# Mutations in a minibinder against a Planctomycetota STAS domain-containing protein

Target, the STAS domain-containing protein: MELPPTRKKTPLAEVAWDGPLVSIKFAGPNIGQRETPIIQEDIGPYLKLKTIKYLVLDLSAVSFMSSMGLSMFIGARNAAAAVGAQPVLFGLNKDLKSLMAMMKMDKLFKVVDSQADLNKLLSK

Starting minibinder, 68 residues: PSQEEKIAEMKKALKEFNDFFKKALKEYGKTNPLEGPTPEQLKLLKEINKKFQPLLLKYVERIIEVNQ

The predicted pose of the binder on its target:
Amino acid sequence: MELPPTRKKTPLAEVAWDGPLVSIKFAGPNIGQRETPIIQEDIGPYLKLKTIKYLVLDLSAVSFMSSMGLSMFIGARNAAAAVGAQPVLFGLNKDLKSLMAMMKMDKLFKVVDSQADLNKLLSK
Amino acid sequence: PSQEEKIAEMKKALKEFNDFFKKALKEYGKTNPLEGPTPEQLKLLKEINKKFQPLLLKYVERIIEVNQ
């Protein structure tokens, strides 16, 4: 399998792969029915990297997520777990944080609210 | 329950989820890609989302159970 580039920017996602860390920042504001399959294709190769220890999903620009988007995030969590990486949700706004808690996504992801807390997690 | 039983329950939940999703999409239909959804399609999308969330929650709960 060929390795993906260490940086990838598409209209819907920006990926940075730095050693044990893959960070994916979603462009937002919506992750819905139209966006989900495109995002899945954009980020898929990075979810298979066996050398990573952290998968950070940056939702700081996202205002809305559909159930299909939630399904994609569960798939990303499962892929991270398969390679021993810790899945992290970063930058959730109040509405998304409530949605994630209602769906028990906080049981599947480490939820990090601030850059300071994220830096602390990643330095361990 | 055994590891095989937990996996079988997760596969069953996934099948029920996929079967519901396919039925809901059959009712949705295809739109012109240059136009947004019609009011009727918006109603169907809201219905899909309302019914889909509980099934997705069941799937998440099964993941949690398998990983404990």
């Amino acid at each position: 399998m060929e390795l993906p580039p260490t940086r990838k920017k598409t209209p819907l996602a920006e990926v940075a792969w730095d050693g044990p860390l893959v960070s994916i920042k979603f462009a937002g504001p919506n992750i819905g029915q139209r966006e989900t399959p495109i995002i899945q294709e954009d980020i898929g190769p990075y979810l298979k990297l066996k050398t990573i220890k952290y998968l950070v999903l940056d939702l700081s620009a996202v205002s809305f997520m559909s159930s299909m988007g939630l399904s994609m995030f569960i798939g990303a969590r499962n892929a991270a777990a398969a390679v021993g990486a810790q899945p992290v949700l970063f930058g959730l706004n109040k509405d998304l944080k409530s949605l994630m808690a209602m769906m028990k996504m906080d049981k599947l992801f480490k939820v990090v609210d601030s850059q300071a807390d994220l830096n602390k997690l990643l330095s361990k | 329950p055994s590891q095989e039983e937990k996996i079988a329950e997760m596969k069953k939940a996934l099948k029920e989820f996929n079967d519901f999703f396919k039925k809901a999409l059959k009712e949705y239909g295809k739109t012109n890609p240059l136009e947004g959804p019609t009011p009727e399609q918006l109603k169907l999308l809201k219905e899909i989302n309302k019914k889909f969330q509980p099934l997705l929650l069941k799937y998440v709960e099964r993941i949690i159970e398998v990983n404990q």

The site is largely helical. Target Met68, Leu70, Ile74, Met103 and Leu108 offer nonpolar surface, alongside polar Ser67 and Ser71 and charged Lys104. The binder meets it mainly through helix 2, which a loop joins to helix 1.

All structures and binding effects here come from computation, not measurement. Each step mutates the working design, the best binder so far, and is compared with it.

## Methionine in place of Asn67

Methionine in place of Asn67 is worth a look, because it impairs predicted binding. The binder's asparagine, at the end of helix 2, only grazes target Arg77. The variant cannot be placed reliably on the target, so contacts do not explain the loss. Asn67 stays.

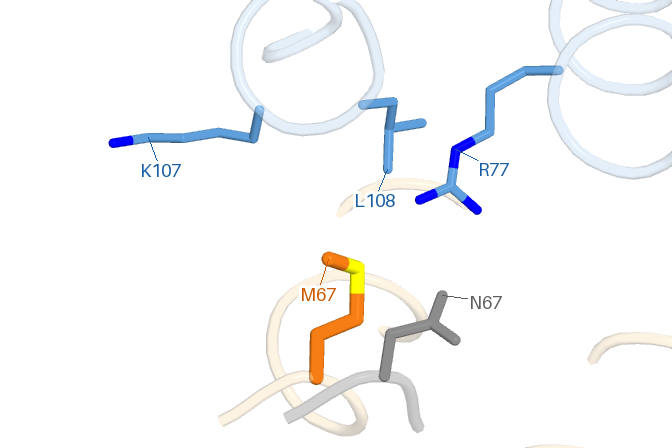
Methionine in place of Asn67, with the old side chain gray, the new one orange, and target Arg77, Lys107 and Leu108 blue. Each close-up shows one of several predicted models, with close polar atoms joined by dashes; some don't hold up in repeat predictions, and the text doesn't count them.

## Serine in place of Phe52

The variant with serine in place of Phe52 is predicted to be a far stronger binder. The helix 2 phenylalanine rests against target Ser67, whereas serine hydrogen-bonds to it. Binder Asn49 and Leu56 also gain packing against target Ser66 and Ser67, respectively, suggesting that removing the ring lets the helix settle closer. This becomes the working design.

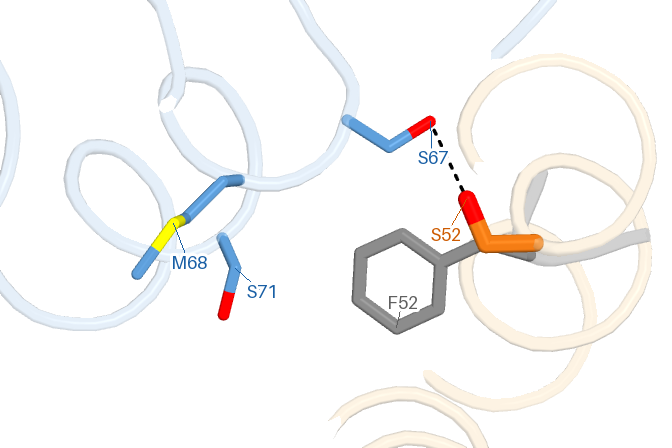
Serine in place of Phe52, with target Ser67, Met68 and Ser71.

## Leucine in place of Phe17

The predicted outcome for leucine in place of Phe17 is a wash. The helix 1 ring lies against target Ser67 and Ser71, while leucine only brushes Ser71. Binder Leu25 and Tyr28 gain contact with target Met68 and Gln33, perhaps compensating, although binder Asn49 loses a hydrogen bond to target Ser67. The mutation is not kept.

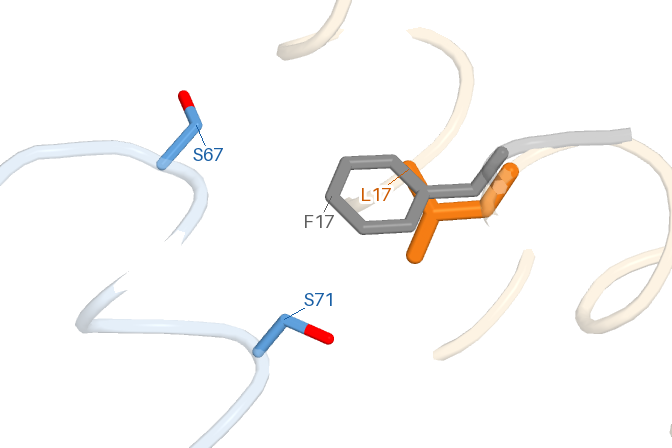
Leucine in place of Phe17, with target Ser67 and Ser71.

## Leucine in place of Tyr28

Leucine in place of Tyr28: a better predicted binder. The helix 1 tyrosine has no stable target contact, and leucine only just reaches target Gln33, so the contacts offer little explanation. Leu28 is carried forward.

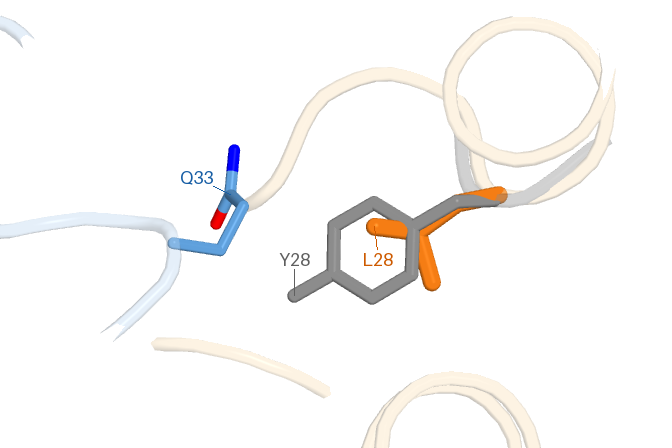
Leucine in place of Tyr28, with target Gln33.

## Aspartate in place of Leu57

Aspartate in place of Leu57 merits attention, because it severely impairs predicted binding. The helix 2 leucine nestles against target Met103 and Lys104, and the variant has no dependable bound model. A short, charged side chain probably suits these hydrocarbon surfaces poorly, despite the lysine's positive tip. Leu57 stays.

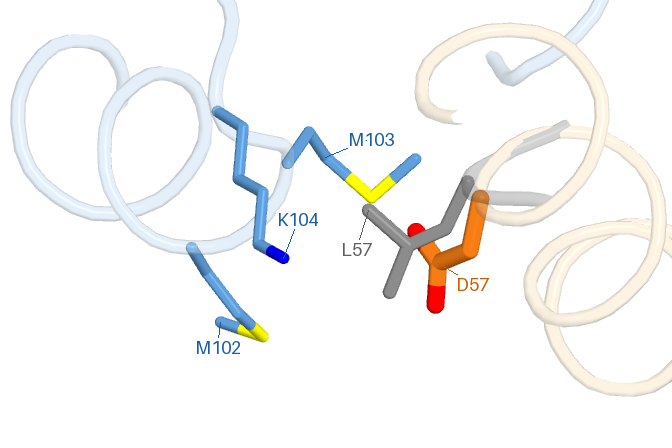
Aspartate in place of Leu57, with target Met102, Met103 and Lys104.

## Prolines in place of Ser52 and Leu57, aspartate in place of Asn67

This variant is predicted to be a far weaker binder, and its placement is uncertain. In the working design, Ser52 hydrogen-bonds to target Ser67, Leu57 meets target Met103 and Lys104, and Asn67 grazes target Arg77. Proline lacks the backbone hydrogen that helices rely on, so helix 2 may be disrupted, though the three effects cannot be separated. None is kept.

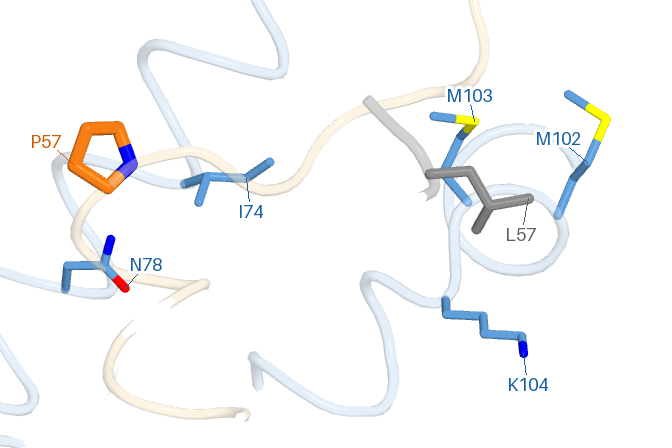
Proline in place of Leu57, laid onto the earlier design's pose, with target Ile74, Asn78, Met102, Met103 and Lys104.

## Leucine in place of Tyr59

The computed binding outcome for leucine in place of Tyr59 is a loss. The helix 2 tyrosine leans on target Ile74 and hydrogen-bonds to target Asn78. Leucine holds neither contact, presumably for lack of reach and a hydroxyl. Tyr59 stays.

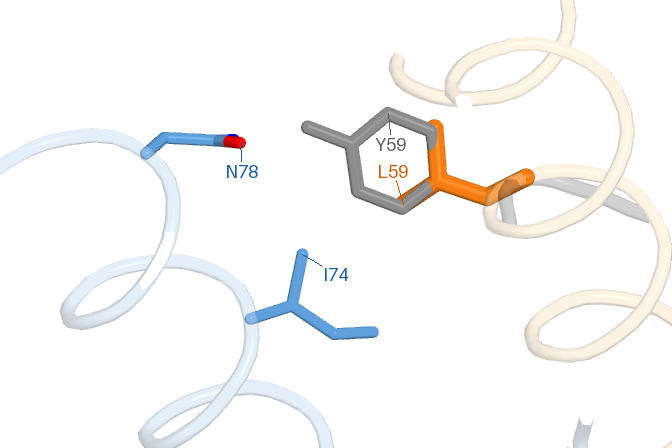
Leucine in place of Tyr59, with target Ile74 and Asn78.

## Glutamates in place of Leu14 and Asn67, aspartate in place of Asn49

These mutations together: essentially no change in predicted binding. Binder position 14, in helix 1, has no lasting target contact either way. Asp49 keeps most of the asparagine's contacts with target Ser66 and Ser67 but loses a backbone hydrogen bond. Glu67 forms a salt bridge with target Arg77, while binder Phe17 leaves target Ser67. Gains and losses may cancel, and the working design stands.

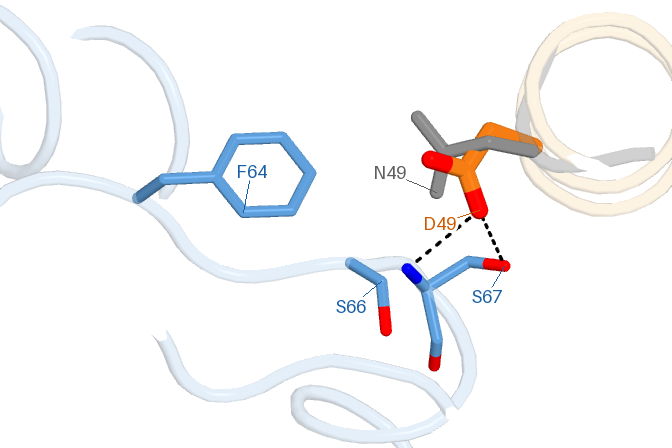
Aspartate in place of Asn49, with target Phe64, Ser66 and Ser67.

## Leucine in place of Phe17, proline in place of Gly36, glutamate in place of Asn67

This combination is worth a look, because it improves predicted binding. Leu17 trades the ring's packing against target Ser67 and Ser71 for a light touch on Ser71. In the loop, Pro36 brushes target Arg34, where glycine has no regular partner. Glu67 turns a glancing contact with target Arg77 into a salt bridge.

Binder Phe21 gains target Ser71, and binder Leu25 gains target Pro37 and Met68. Hydrogen bonds to target Ser67 from binder Ser52 and the Asn49 backbone disappear, as does binder Gln53's contact with target Met103. Leu17 and Glu67 each appear in an earlier neutral variant, but Pro36 is never tested alone, so no single mutation takes the credit. All three are carried forward.

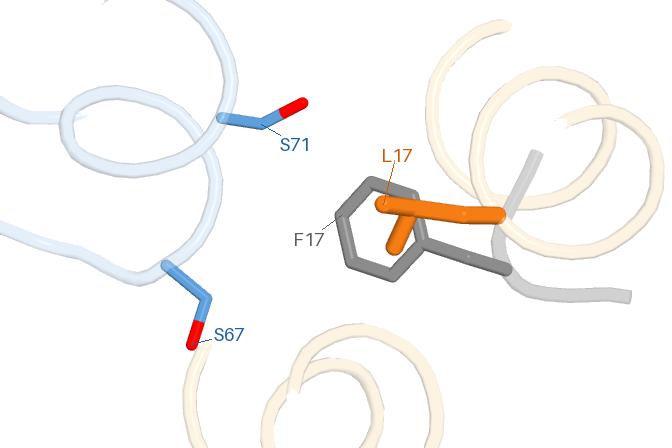
Leucine in place of Phe17, with target Ser67 and Ser71.

## Aspartate in place of Glu61

The variant with aspartate in place of Glu61 is predicted to bind much like the working design. The shorter helix 2 side chain keeps the salt bridge to target Lys104 but loses packing against it, which binder Ile64 picks up, possibly compensating. Glu61 stays.

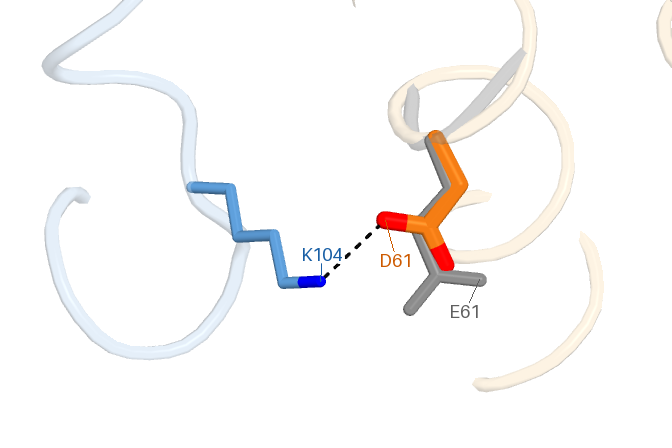
Aspartate in place of Glu61, with target Lys104.

## Asparagines in place of Leu17 and Leu25, tyrosine in place of Asn49

The predicted outcome for this set is a large loss. Asn17 gives up the faint contact with target Ser71. Asn25, in helix 1, keeps target Met68 and hydrogen-bonds to target Gln33, but loses target Pro37. Tyr49 lies against target Phe64 and Ser66 without the asparagine's hydrogen bonds to target Ser67. Binder Leu34, Leu45 and Ile48 also lose contacts, suggesting a wider disturbance. The set is dropped.

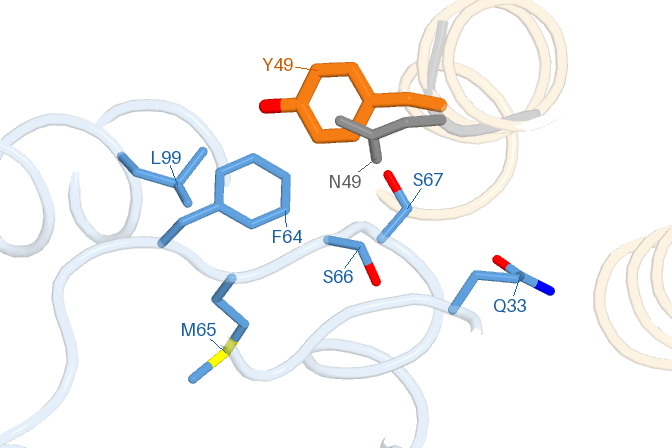
Tyrosine in place of Asn49, with target Gln33, Phe64, Met65, Ser66, Ser67 and Leu99.

## Threonine in place of Ile63

Threonine in place of Ile63: no clear change in predicted binding. Both side chains meet target Leu108 from helix 2, so threonine's similar branched shape apparently suffices. Ile63 stays.

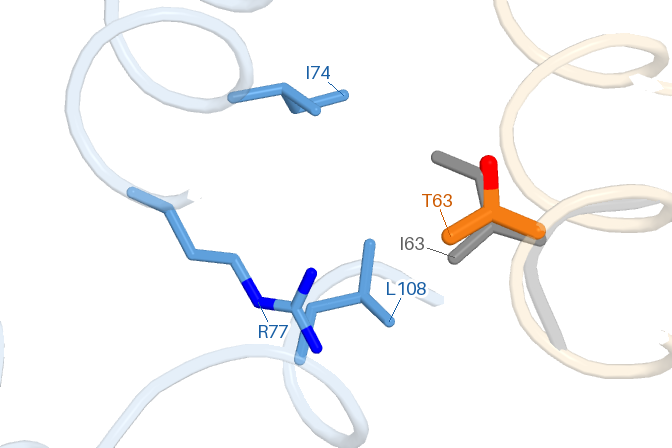
Threonine in place of Ile63, with target Ile74, Arg77 and Leu108.

## Leucine in place of Phe21, tryptophan in place of Leu25, threonine in place of Leu45

This combination merits attention, because it sharply impairs modelled binding. Leu21, in helix 1, keeps target Met68 but loses target Ser71. Trp25 leaves target Met68 and lies against target Gln33, Arg34 and Pro37. Thr45, in helix 2, exchanges target Gln33 and Arg34 for Phe64, and binder Asn49 loses a hydrogen bond to target Ser67. The redistributed bulk probably spoils the fit. None is kept.

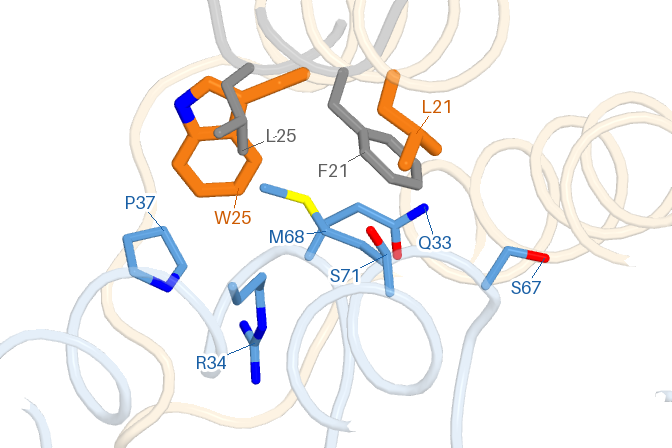
Tryptophan in place of Leu25 and leucine in place of Phe21, with target Gln33, Arg34, Pro37, Ser67, Met68 and Ser71.

## Serine in place of Thr31, tyrosine in place of Pro33, glutamate in place of Leu45

This variant is predicted to be a weaker binder. In the loop, Ser31 retains little of threonine's contact with target Arg34, while Tyr33 keeps proline's partners and adds target Leu12. Glu45 swaps packing against target Arg34 for a salt bridge, but sits near target Glu35. That repulsion and the loss of proline's rigidity may both contribute. The working design stands.

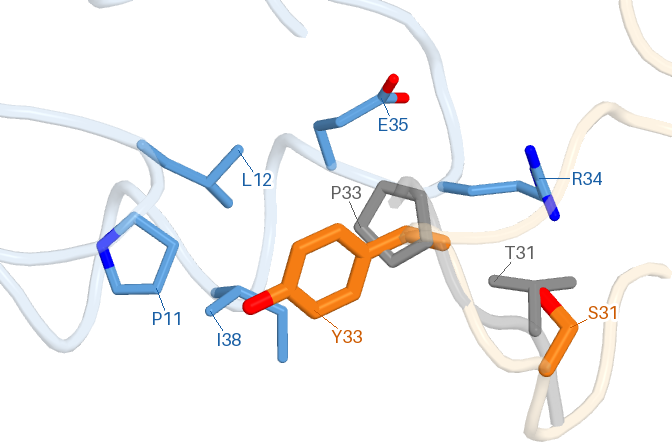
Tyrosine in place of Pro33 and serine in place of Thr31, with target Pro11, Leu12, Arg34, Glu35 and Ile38.

## Threonine in place of Leu56

The computed binding outcome for threonine in place of Leu56 is a wash. This helix 2 position keeps target Ser67 and Met103 but loses target Leu70 and Ser71. Threonine's hydrogen bond to the target Ser67 backbone may compensate, along with restored hydrogen bonds from binder Ser52 and Tyr59. Leu56 stays.

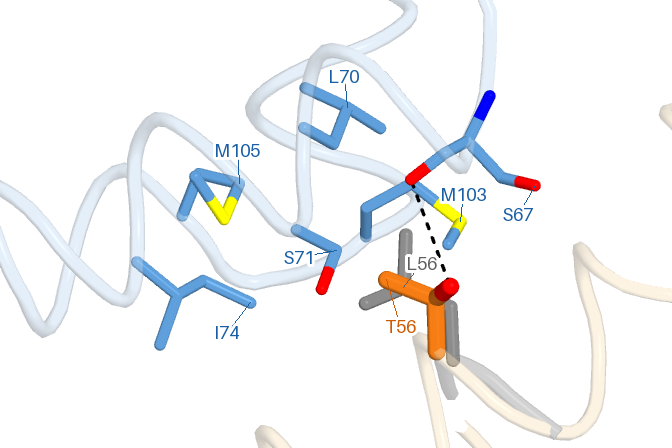
Threonine in place of Leu56, with target Ser67, Leu70, Ser71, Ile74, Met103 and Met105.

## Valine in place of Glu61

Valine in place of Glu61: about the same predicted binding. Valine still rests against target Lys104 but cannot form the salt bridge. Together with the aspartate result, this suggests that neither contact is essential in itself. Glu61 stays.

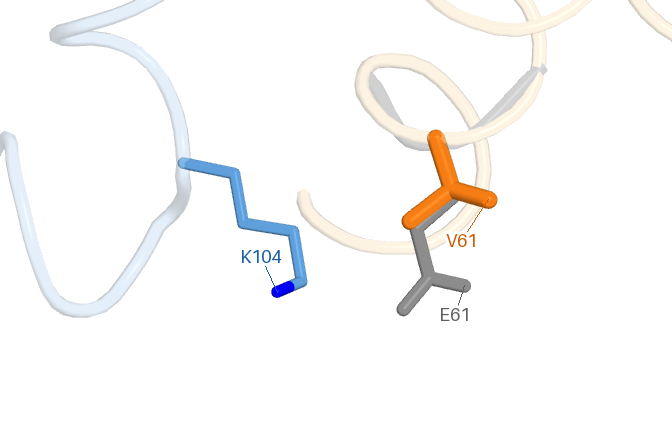
Valine in place of Glu61, with target Lys104.

## The final design

The best design overall is: PSQEEKIAEMKKALKELNDFFKKALKELGKTNPLEPPTPEQLKLLKEINKKSQPLLLKYVERIIEVEQ

It carries serine in place of Phe52, leucines in place of Phe17 and Tyr28, proline in place of Gly36 and glutamate in place of Asn67. It is predicted to bind far better than the start, with a confidently modelled interface.

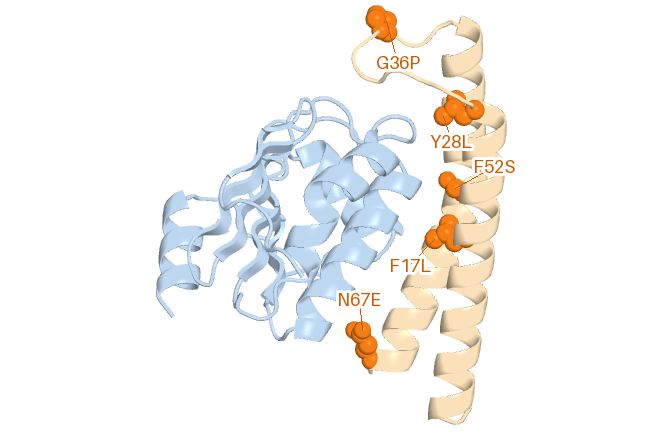
The final complex, with the target pale blue, the binder pale orange and side chains that differ from the start as orange spheres.

## What this target wants from a binder

Along binder helix 2, the predictions favor small, polar serine at 52 near target Ser67, nonpolar leucine at 57 against target Met103 and Lys104, and tyrosine at 59 against target Ile74. In helix 1, they prefer leucine to tyrosine at 28.

Less directly, combined mutations point to a compact hydrogen-bonding residue at binder position 49, and to nonpolar Phe21, Leu25 and Leu45 facing the region from target Met68 to Gln33 and Arg34. Binder Leu17, Pro36 and Glu67 are favored as a group, with the glutamate pairing with target Arg77.

The predictions tolerate threonine at binder position 56 or 63, and aspartate or valine at 61. They disfavor phenylalanine at 52, aspartate at 57, leucine at 59 and methionine at 67, and probably also prolines within helix 2 and a bulky ring at 49.